Designing an antibody against a Helicobacter FeoA-like protein

The binder, an antibody Fv, covers a surface of strands, loops and neighbouring helices on the ferrous iron transporter FeoA-like domain-containing protein from Helicobacter. All structures and binding effects here are computer predictions, not measurements.

Target (possibly one domain of the protein): MTLYEGIEGQTYKIIQIKTPDETLAHRLLSLGLTKDSQIFLERFSSNKATLAIQINHSKLALRDSEAQIIIVEPL

Starting design: VH: QVQLVESGGGLIQPGGSLRLSCAASGFTVSSYDMSWVRQAPGKGLEWVSVIYTNGNTSYADSVKGRFTISRDNSKNTLYLQMNSLRAEDTAVYYCARDADYVPVLAYWGQGTLVTVSS VL: QSALTQPPSASGSPGQSVTISCTGTSSDVEEMGNLSWYQQHPGKAPKLMIYEVSNRPSGVPDRFSGSKSGNTASLTVSGLQAEDEADYYCSSVSVKLDGYVFGGGTKLTVL

Here is the predicted structure of the unmutated complex.
């Protein structure tokens, strides 16, 4: 499942970053969004264009397009 | 090369309306999240509005219901329709575009001045 | 806005280091991992100096560095030069407010 399909208040395990764009993949990895990392989905914005997540003690906003390429499974 | 050129500013009385334009070149306006940011004379930066690539919009509370962000893809232009203008809307208005991979305002125009005064 | 708090001013002599802080003091902005810094000279548009806490865009000198600890981000300008005299704004994305938030700005004076 993608992170974008996730439920607010749930924690997921990252399986892979699925994109042909190497620059985007490297950026997301540099933020700590690596395989087997735990990601807490805090909330979506009202129109789901952005979402707040927590990873490695850091809070971040992601775009809907980024959440759609982050493959996760329930923890 | 990315360029943003704002226009449409000027002097207007309270209660009036203006439409700002931001002519974009070097990229397609619908392919990036785009924002308006304003700066009152001698004051700090204040984010005003965004239009996302999917067409959804958001506004600062101070302008909700009075301002409308839009774009015209055929003219590659971003707009800010400003209605019911108030003295506190007096500012330089900047058009800004997000970076390719990062939610950050990487490209800015030089701004257009809006003065709301009697 | 009060959601990101900066000191109103900072100063240093040429060649010294100066650090400007930015603290998230409100639940309105908790996304400190997206923290960015902008430089603005008088009469000019803002210029992006740091994004995602510590990354420099191409063309920004390495004497500009960013960090964070908890809910406080810092911009450090080392080897201070006269052209570094400007206003500096922190900013982040707020999912709760569905937009960007800017700090109040810090005027950096080079003595």
């Amino acid at each position: 499942m993608t992170l974008y399909e996730g439920i607010e208040g749930q924690t997921y395990k990252i399986i892979q970053i699925k994109t042909p764009d190497e620059t985007l993949a490297h950026r997301l990895l540099s933020l700590g969004l690596t395989k087997d990392s735990q990601i807490f989905l805090e909330r979506f914005s009202s129109n789901k264009a952005t979402l707040a997540i927590q990873i490695n003690h850091s809070k971040l906003a992601l775009r809907d397009s980024e959440a759609q390429i982050i493959i996760v499974e329930p923890l | 090369q990315v360029q943003l050129v704002e226009s449409g500013g000027g002097l207007i009385q309270p209660g009036g309306s203006l439409r700002l334009s931001c002519a974009a070149s070097g990229f397609t306006v619908s392919s990036y999240d785009m924002s308006w940011v304003r700066q009152a004379p001698g004051k700090g930066l204040e984010w005003v509005s965004v239009i996302y690539t999917n067409g959804n919009t958001s506004y600062a509370d101070s302008v909700k219901g009075r301002f409308t962000i839009s774009r015209d893809n055929s003219k590659n232009t971003l707009y800010l329709q400003m209605n019911s203008l108030r003295a506190e809307d007096t500012a330089v208005y900047y058009c800004a575009r997000d970076a390719d991979y990062v939610p950050v305002l990487a490209y800015w125009g030089q701004g257009t001045l809006v003065t709301v005064s009697s | 806005q009060s959601a990101l708090t900066q000191p109103p001013s900072a100063s240093g002599s040429p060649g010294q280091s100066v650090t400007i802080s930015c603290t998230g003091t409100s639940s309105d902005v908790e996304e400190m991992g997206n923290l960015s810094w902008y430089q603005q000279h008088p009469g000019k548009a803002p210029k992006l100096m740091i994004y995602e806490v510590s990354n420099r865009p191409s063309g920004v000198p390495d004497r500009f560095s960013g960090s964070k600890s908890g809910n406080t981000a810092s911009l450090t300008v080392s080897g201070l030069q006269a052209e570094d005299e400007a206003d500096y704004y922190c900013s982040s994305v707020s999912v709760k407010l569905d937009g960007y938030v800017f700090g109040g700005g810090t005027k950096l004076t080079v003595l």

H: and L: mark the binder's heavy and light chains, each numbered sequentially; unprefixed residues belong to the target. Each candidate is made from, and compared with, the best design so far, called the incumbent.

1. Problem: H:Y52 rests on A49 and T50, L:E30 pairs with K59 near E42, and L:G33 shares a backbone hydrogen bond with K59. What do H:Y52→D, L:E30→A and L:G33→P do? Solution: The candidate comes out far behind in the prediction, with no reliable pose. Proline cannot donate a backbone hydrogen bond and aspartate offers little packing surface, so either may contribute.

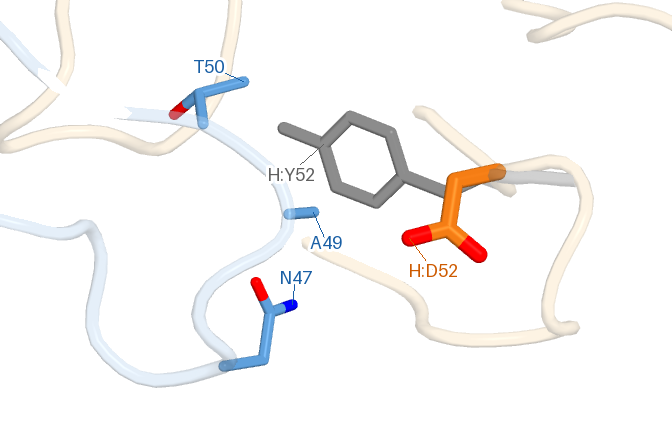
H:Y52→D laid onto the earlier pose near N47, A49 and T50, with the old side chain gray, the new one orange and target residues blue. Each close-up shows one of several predicted models, with close polar atoms joined by dashes; a bond that most other predictions lack is treated as absent in the text.

2. Problem: L:V95 nestles among R43, F44, S45, T50, L51, A52 and A61. How does L:V95→M fare? Solution: It is inferior by the score. Methionine keeps all those neighbours except A61, but its long, flexible chain may fit less snugly than compact valine.

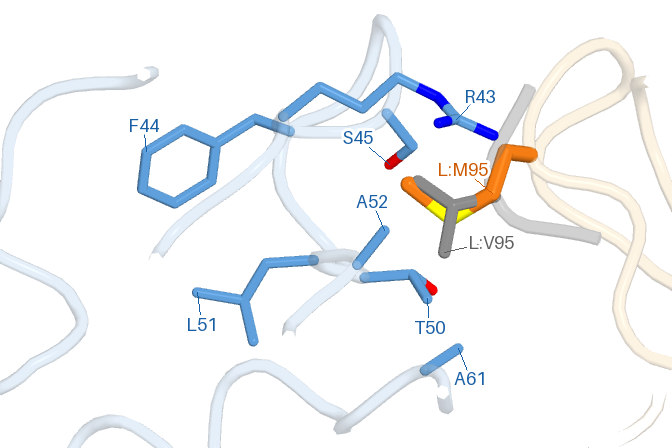
L:V95→M among R43, F44, S45, T50, L51, A52 and A61.

3. Problem: H:Y52 touches A49 and T50, H:V102 touches R27, L:V93 touches A61, and L:V95 fills its niche. What follows from H:Y52→W, H:V102→Y, L:V93→L and L:V95→S? Solution: The prediction puts this candidate behind. The three larger residues keep their partners. Serine hydrogen-bonds to R43 but packs only against L51 and A52, a possible cause of the decline.

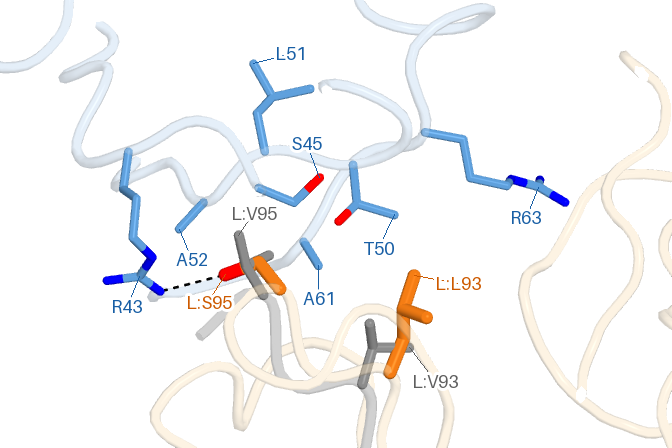
L:V95→S and L:V93→L near R43, T50, L51, A52 and A61.

4. Problem: H:Y101 lies against D21, T23 and L24, hydrogen-bonding to D21 and, through its backbone, R27. L:E30 pairs with K59, and L:E31 touches L60 and A61. What about H:Y101→L, L:E30→K and L:E31→D? Solution: The result is far inferior by the score, and its pose is uncertain. Losing tyrosine's hydroxyl or placing lysine near K59 could be responsible.

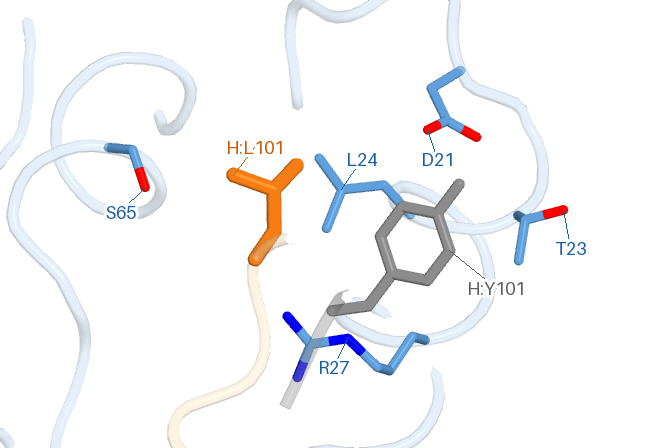
H:Y101→L near D21, T23, L24 and R27.

5. Problem: H:N56 touches N47, L:E30 sits between K59 and E42, and L:P57 has no lasting contact. How do H:N56→K, L:E30→V and L:P57→A compare? Solution: They come out ahead in the prediction, and all three carry forward. Lysine forms a salt bridge with D64, hydrogen-bonds to the N47 and K48 backbone, and touches A49. Valine gives up both attraction to K59 and repulsion from E42, while alanine stays off the target. The lysine plausibly helps, though it is not tested alone.

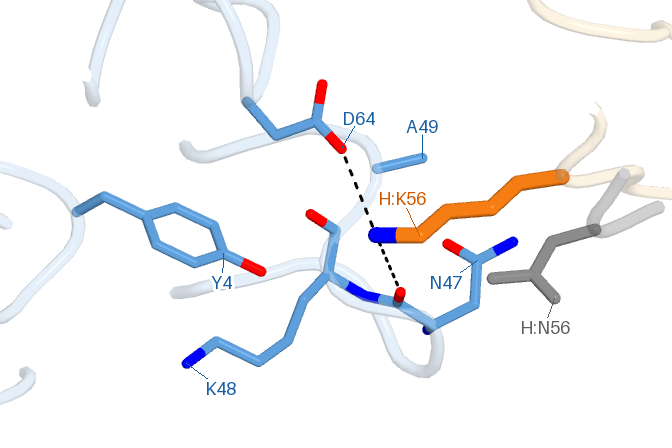
H:N56→K with N47, K48, A49 and D64.

6. Problem: H:N54 hydrogen-bonds to D64, L:G33 to K59, and L:V93 and L:V95 both touch A61. What happens with H:N54→S, L:G33→L, L:V93→P and L:V95→L? Solution: By the score, the candidate is far inferior. The K59 backbone bond survives, but serine loses D64 and L:L95 loses R43, F44 and A61. These losses may add up.

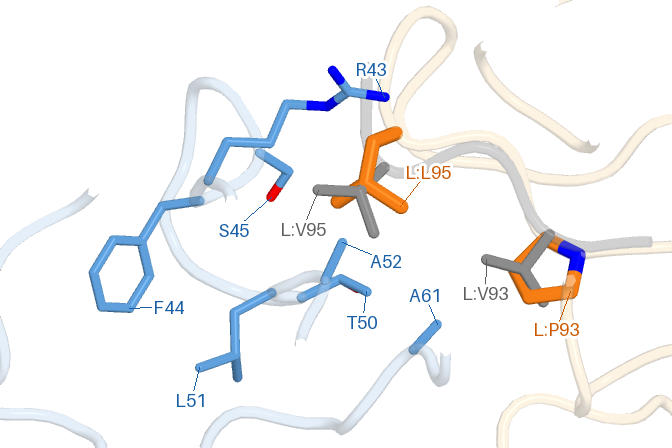
L:V95→L and L:V93→P near R43, F44, T50, A52 and A61.

7. Problem: H:Y52 covers A49 and T50, H:Y101 spans D21, T23 and L24, L:M32 grazes K59, and L:K96 lies against like-charged R43. What do H:Y52→F, H:Y101→W, L:M32→T and L:K96→R bring? Solution: This set falls behind in the prediction. Phenylalanine trades T50 for R63, tryptophan loses T23, and arginine leaves R43. The salt bridges from H:D33 and H:D98 to R63 also vanish, which may matter most.

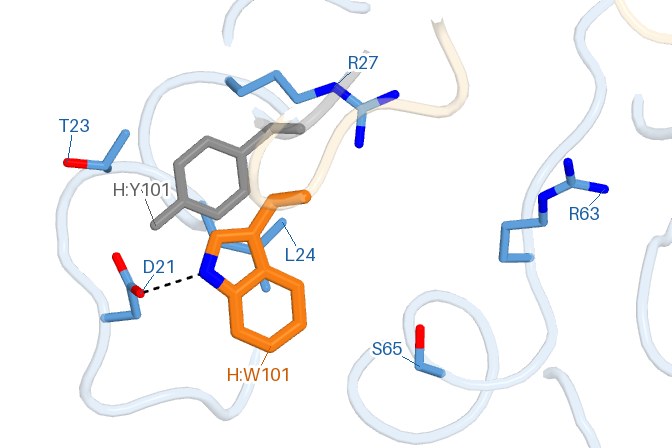
H:Y101→W with D21, T23, L24, R27 and R63.

8. Problem: H:P103 only brushes R27 and R63. What does H:P103→F change? Solution: It is superior by the score and joins the incumbent. The ring packs against T50, A61 and R63, probably filling space that proline leaves open. As the sole replacement, it earns the credit.

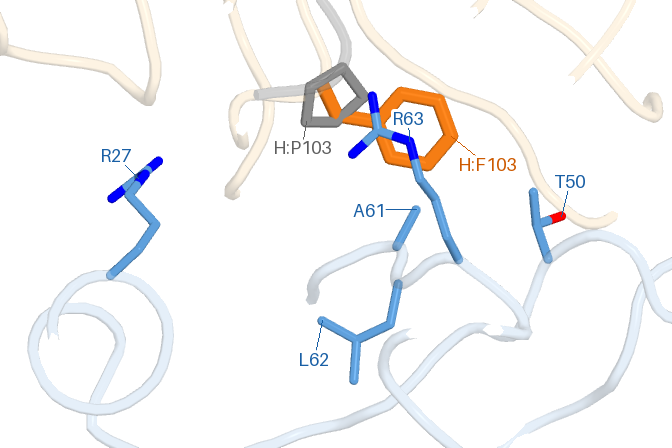
H:P103→F with R27, T50, A61, L62 and R63.

9. Problem: H:D33 pairs with R63, L:S27 makes a backbone hydrogen bond to K59, and L:N34 contacts L60 and A61. How do H:D33→Q, L:S27→K and L:N34→Y fare? Solution: They come out behind in the prediction. Glutamine hydrogen-bonds to R63, tyrosine keeps asparagine's contacts, and lysine hardly reaches K59. Lost packing of H:Y101 and H:V102 against R27 may contribute.

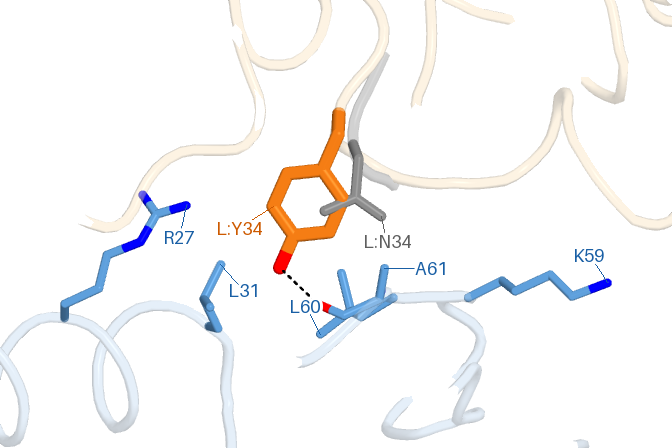
L:N34→Y near K59, L60 and A61.

10. Problem: L:D28 makes a backbone hydrogen bond to R43, L:E31 touches A52, L60 and A61 near E42, and L:G33 bonds to K59. What results from L:D28→K, L:E31→V and L:G33→W? Solution: The prediction leaves this candidate far behind. Valine packs along K59 to A61 and tryptophan against target L31 and L60, but both backbone bonds disappear. The bulky ring may push the loop off the strand.

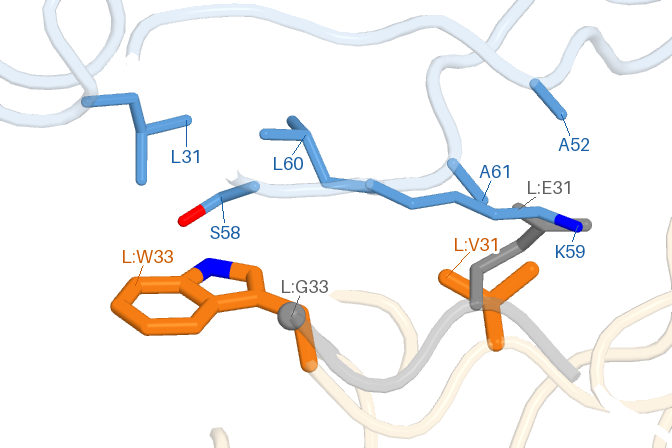
L:E31→V and L:G33→W with target L31, A52, K59, L60 and A61.

11. Problem: H:D33 forms a salt bridge with R63. What is the effect of H:D33→Y alone? Solution: The score marks it as inferior. Tyrosine merely packs against R63, and H:K56 loses its bridge to D64. A large ring here probably disturbs the surrounding polar contacts.

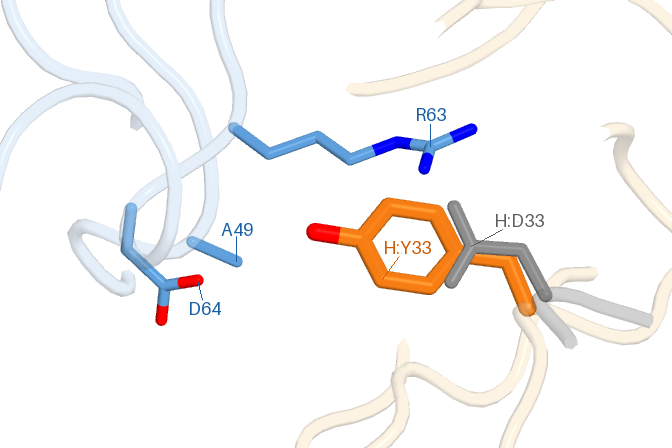
H:D33→Y with A49, R63 and D64.

12. Problem: L:E31 touches A52, L60 and A61 near E42, L:K96 grazes R43, and H:L105 and L:Y100 now lack steady contacts. What about H:L105→P, L:E31→A, L:K96→A and L:Y100→R? Solution: The candidate is superior by the score and becomes the incumbent. L:A31 packs along K59 to A61, L:A96 meets R43, and the other two remain off the target. Removing like charges near E42 and R43 may explain the gain, though no replacement is isolated.

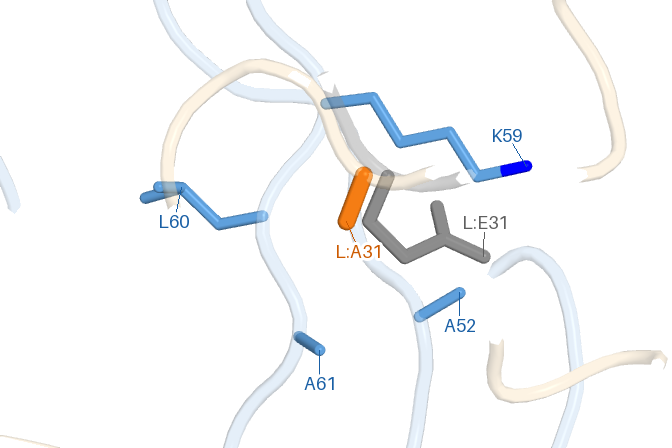
L:E31→A with A52, K59, L60 and A61.

13. Problem: H:D33 pairs with R63, H:T57 makes a backbone hydrogen bond to N47, and L:S27 now just skims K59. How do H:D33→Q, H:T57→H and L:S27→Y compare? Solution: They finish about level in the prediction, so the incumbent stays. Glutamine hydrogen-bonds to R63, histidine keeps the N47 bond, and tyrosine's backbone bonds to K59. Either a neutral partner suffices for R63 here, or other gains offset it.

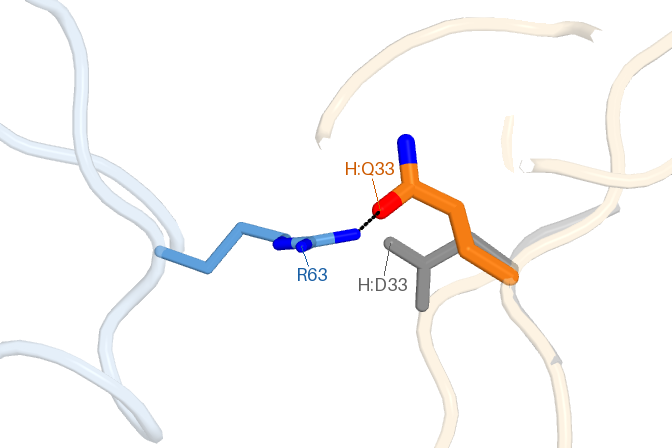
H:D33→Q beside R63.

14. Problem: H:F103 lies against T50, A61, L62 and R63. What does H:F103→R do? Solution: It comes out behind in the prediction. Arginine keeps T50 and R63 but loses A61 and L62. It probably fills the space less well, and it brings a positive charge near R63.

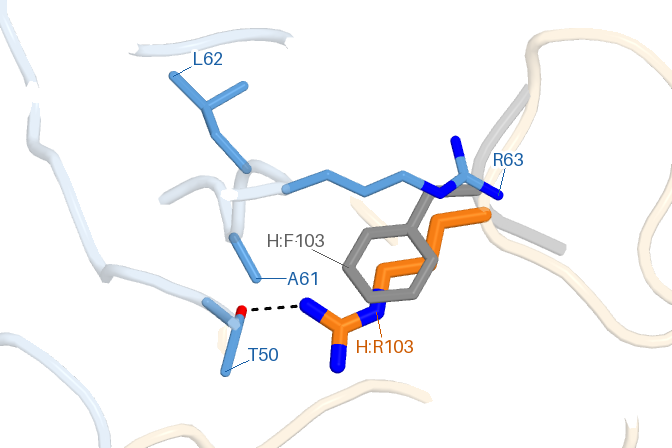
H:F103→R with T50, A61, L62 and R63.

15. Problem: H:D33 still pairs with R63. How does H:D33→E fare? Solution: By the score the two are about even, and aspartate is retained. Glutamate preserves the salt bridge and adds packing against R63, suggesting that either length of acid fits.

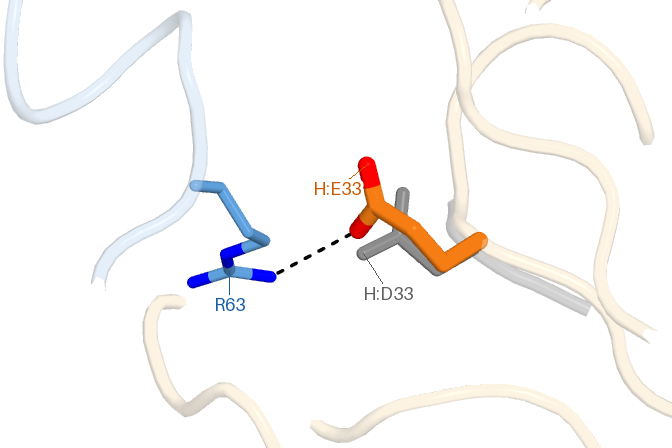
H:D33→E beside R63.

16. Problem: H:D33 and H:D98 both pair with R63, and L:V93 touches A61. What follows from H:D33→T, H:D98→G and L:V93→Y? Solution: The candidate is far inferior by the score, and no dependable pose emerges. Removing both acids from R63 is a plausible cause, as is crowding by tyrosine.

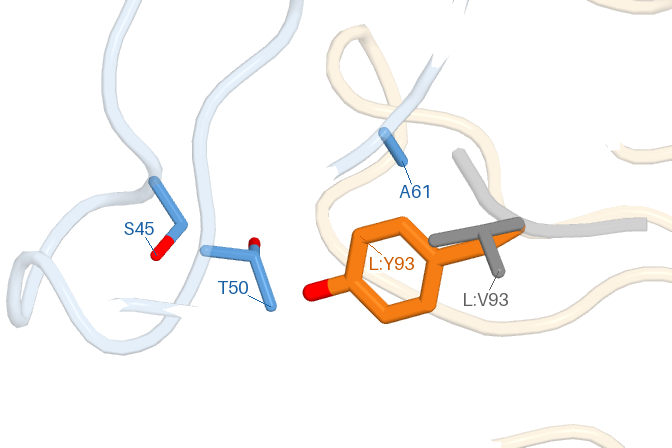
L:V93→Y laid onto the earlier pose near S45, T50 and A61.

The best design overall is candidate 12, which comes out far ahead of the start in the prediction and has a confidently modelled interface. It carries H:N56→K, H:P103→F, H:L105→P, L:E30→V, L:E31→A, L:P57→A, L:K96→A and L:Y100→R.

Final design: VH: QVQLVESGGGLIQPGGSLRLSCAASGFTVSSYDMSWVRQAPGKGLEWVSVIYTNGKTSYADSVKGRFTISRDNSKNTLYLQMNSLRAEDTAVYYCARDADYVFVPAYWGQGTLVTVSS VL: QSALTQPPSASGSPGQSVTISCTGTSSDVVAMGNLSWYQQHPGKAPKLMIYEVSNRASGVPDRFSGSKSGNTASLTVSGLQAEDEADYYCSSVSVALDGRVFGGGTKLTVL

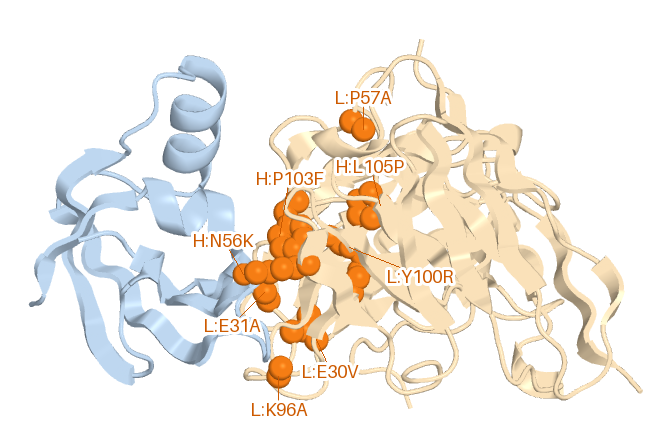
The whole final complex, with the target pale blue, the binder pale orange and side chains that differ from the start as orange spheres.

What does this target want? Around R63, the predictions favor acids at H:33 and H:98, with glutamate, and perhaps glutamine, tolerated at H:33. They favor phenylalanine at H:103, against T50 and A61 to R63, and compact valine at L:95, among R43 to S45 and T50 to A52. Both preferences rest on single replacements.

With less certainty, they favor lysine at H:56 and asparagine at H:54 for D64, tyrosines at H:52 and H:101, and small neutral residues at L:30, L:31 and L:96. L:G33 and L:N34 hold the backbone of the K59 to A61 strand, while the untested L:E52 pairs with R27.

The predictions argue against tyrosine at H:33, arginine at H:103 and methionine at L:95. Replacing L:G33 or stripping both acids from R63 also looks risky, although those changes are tried only alongside others.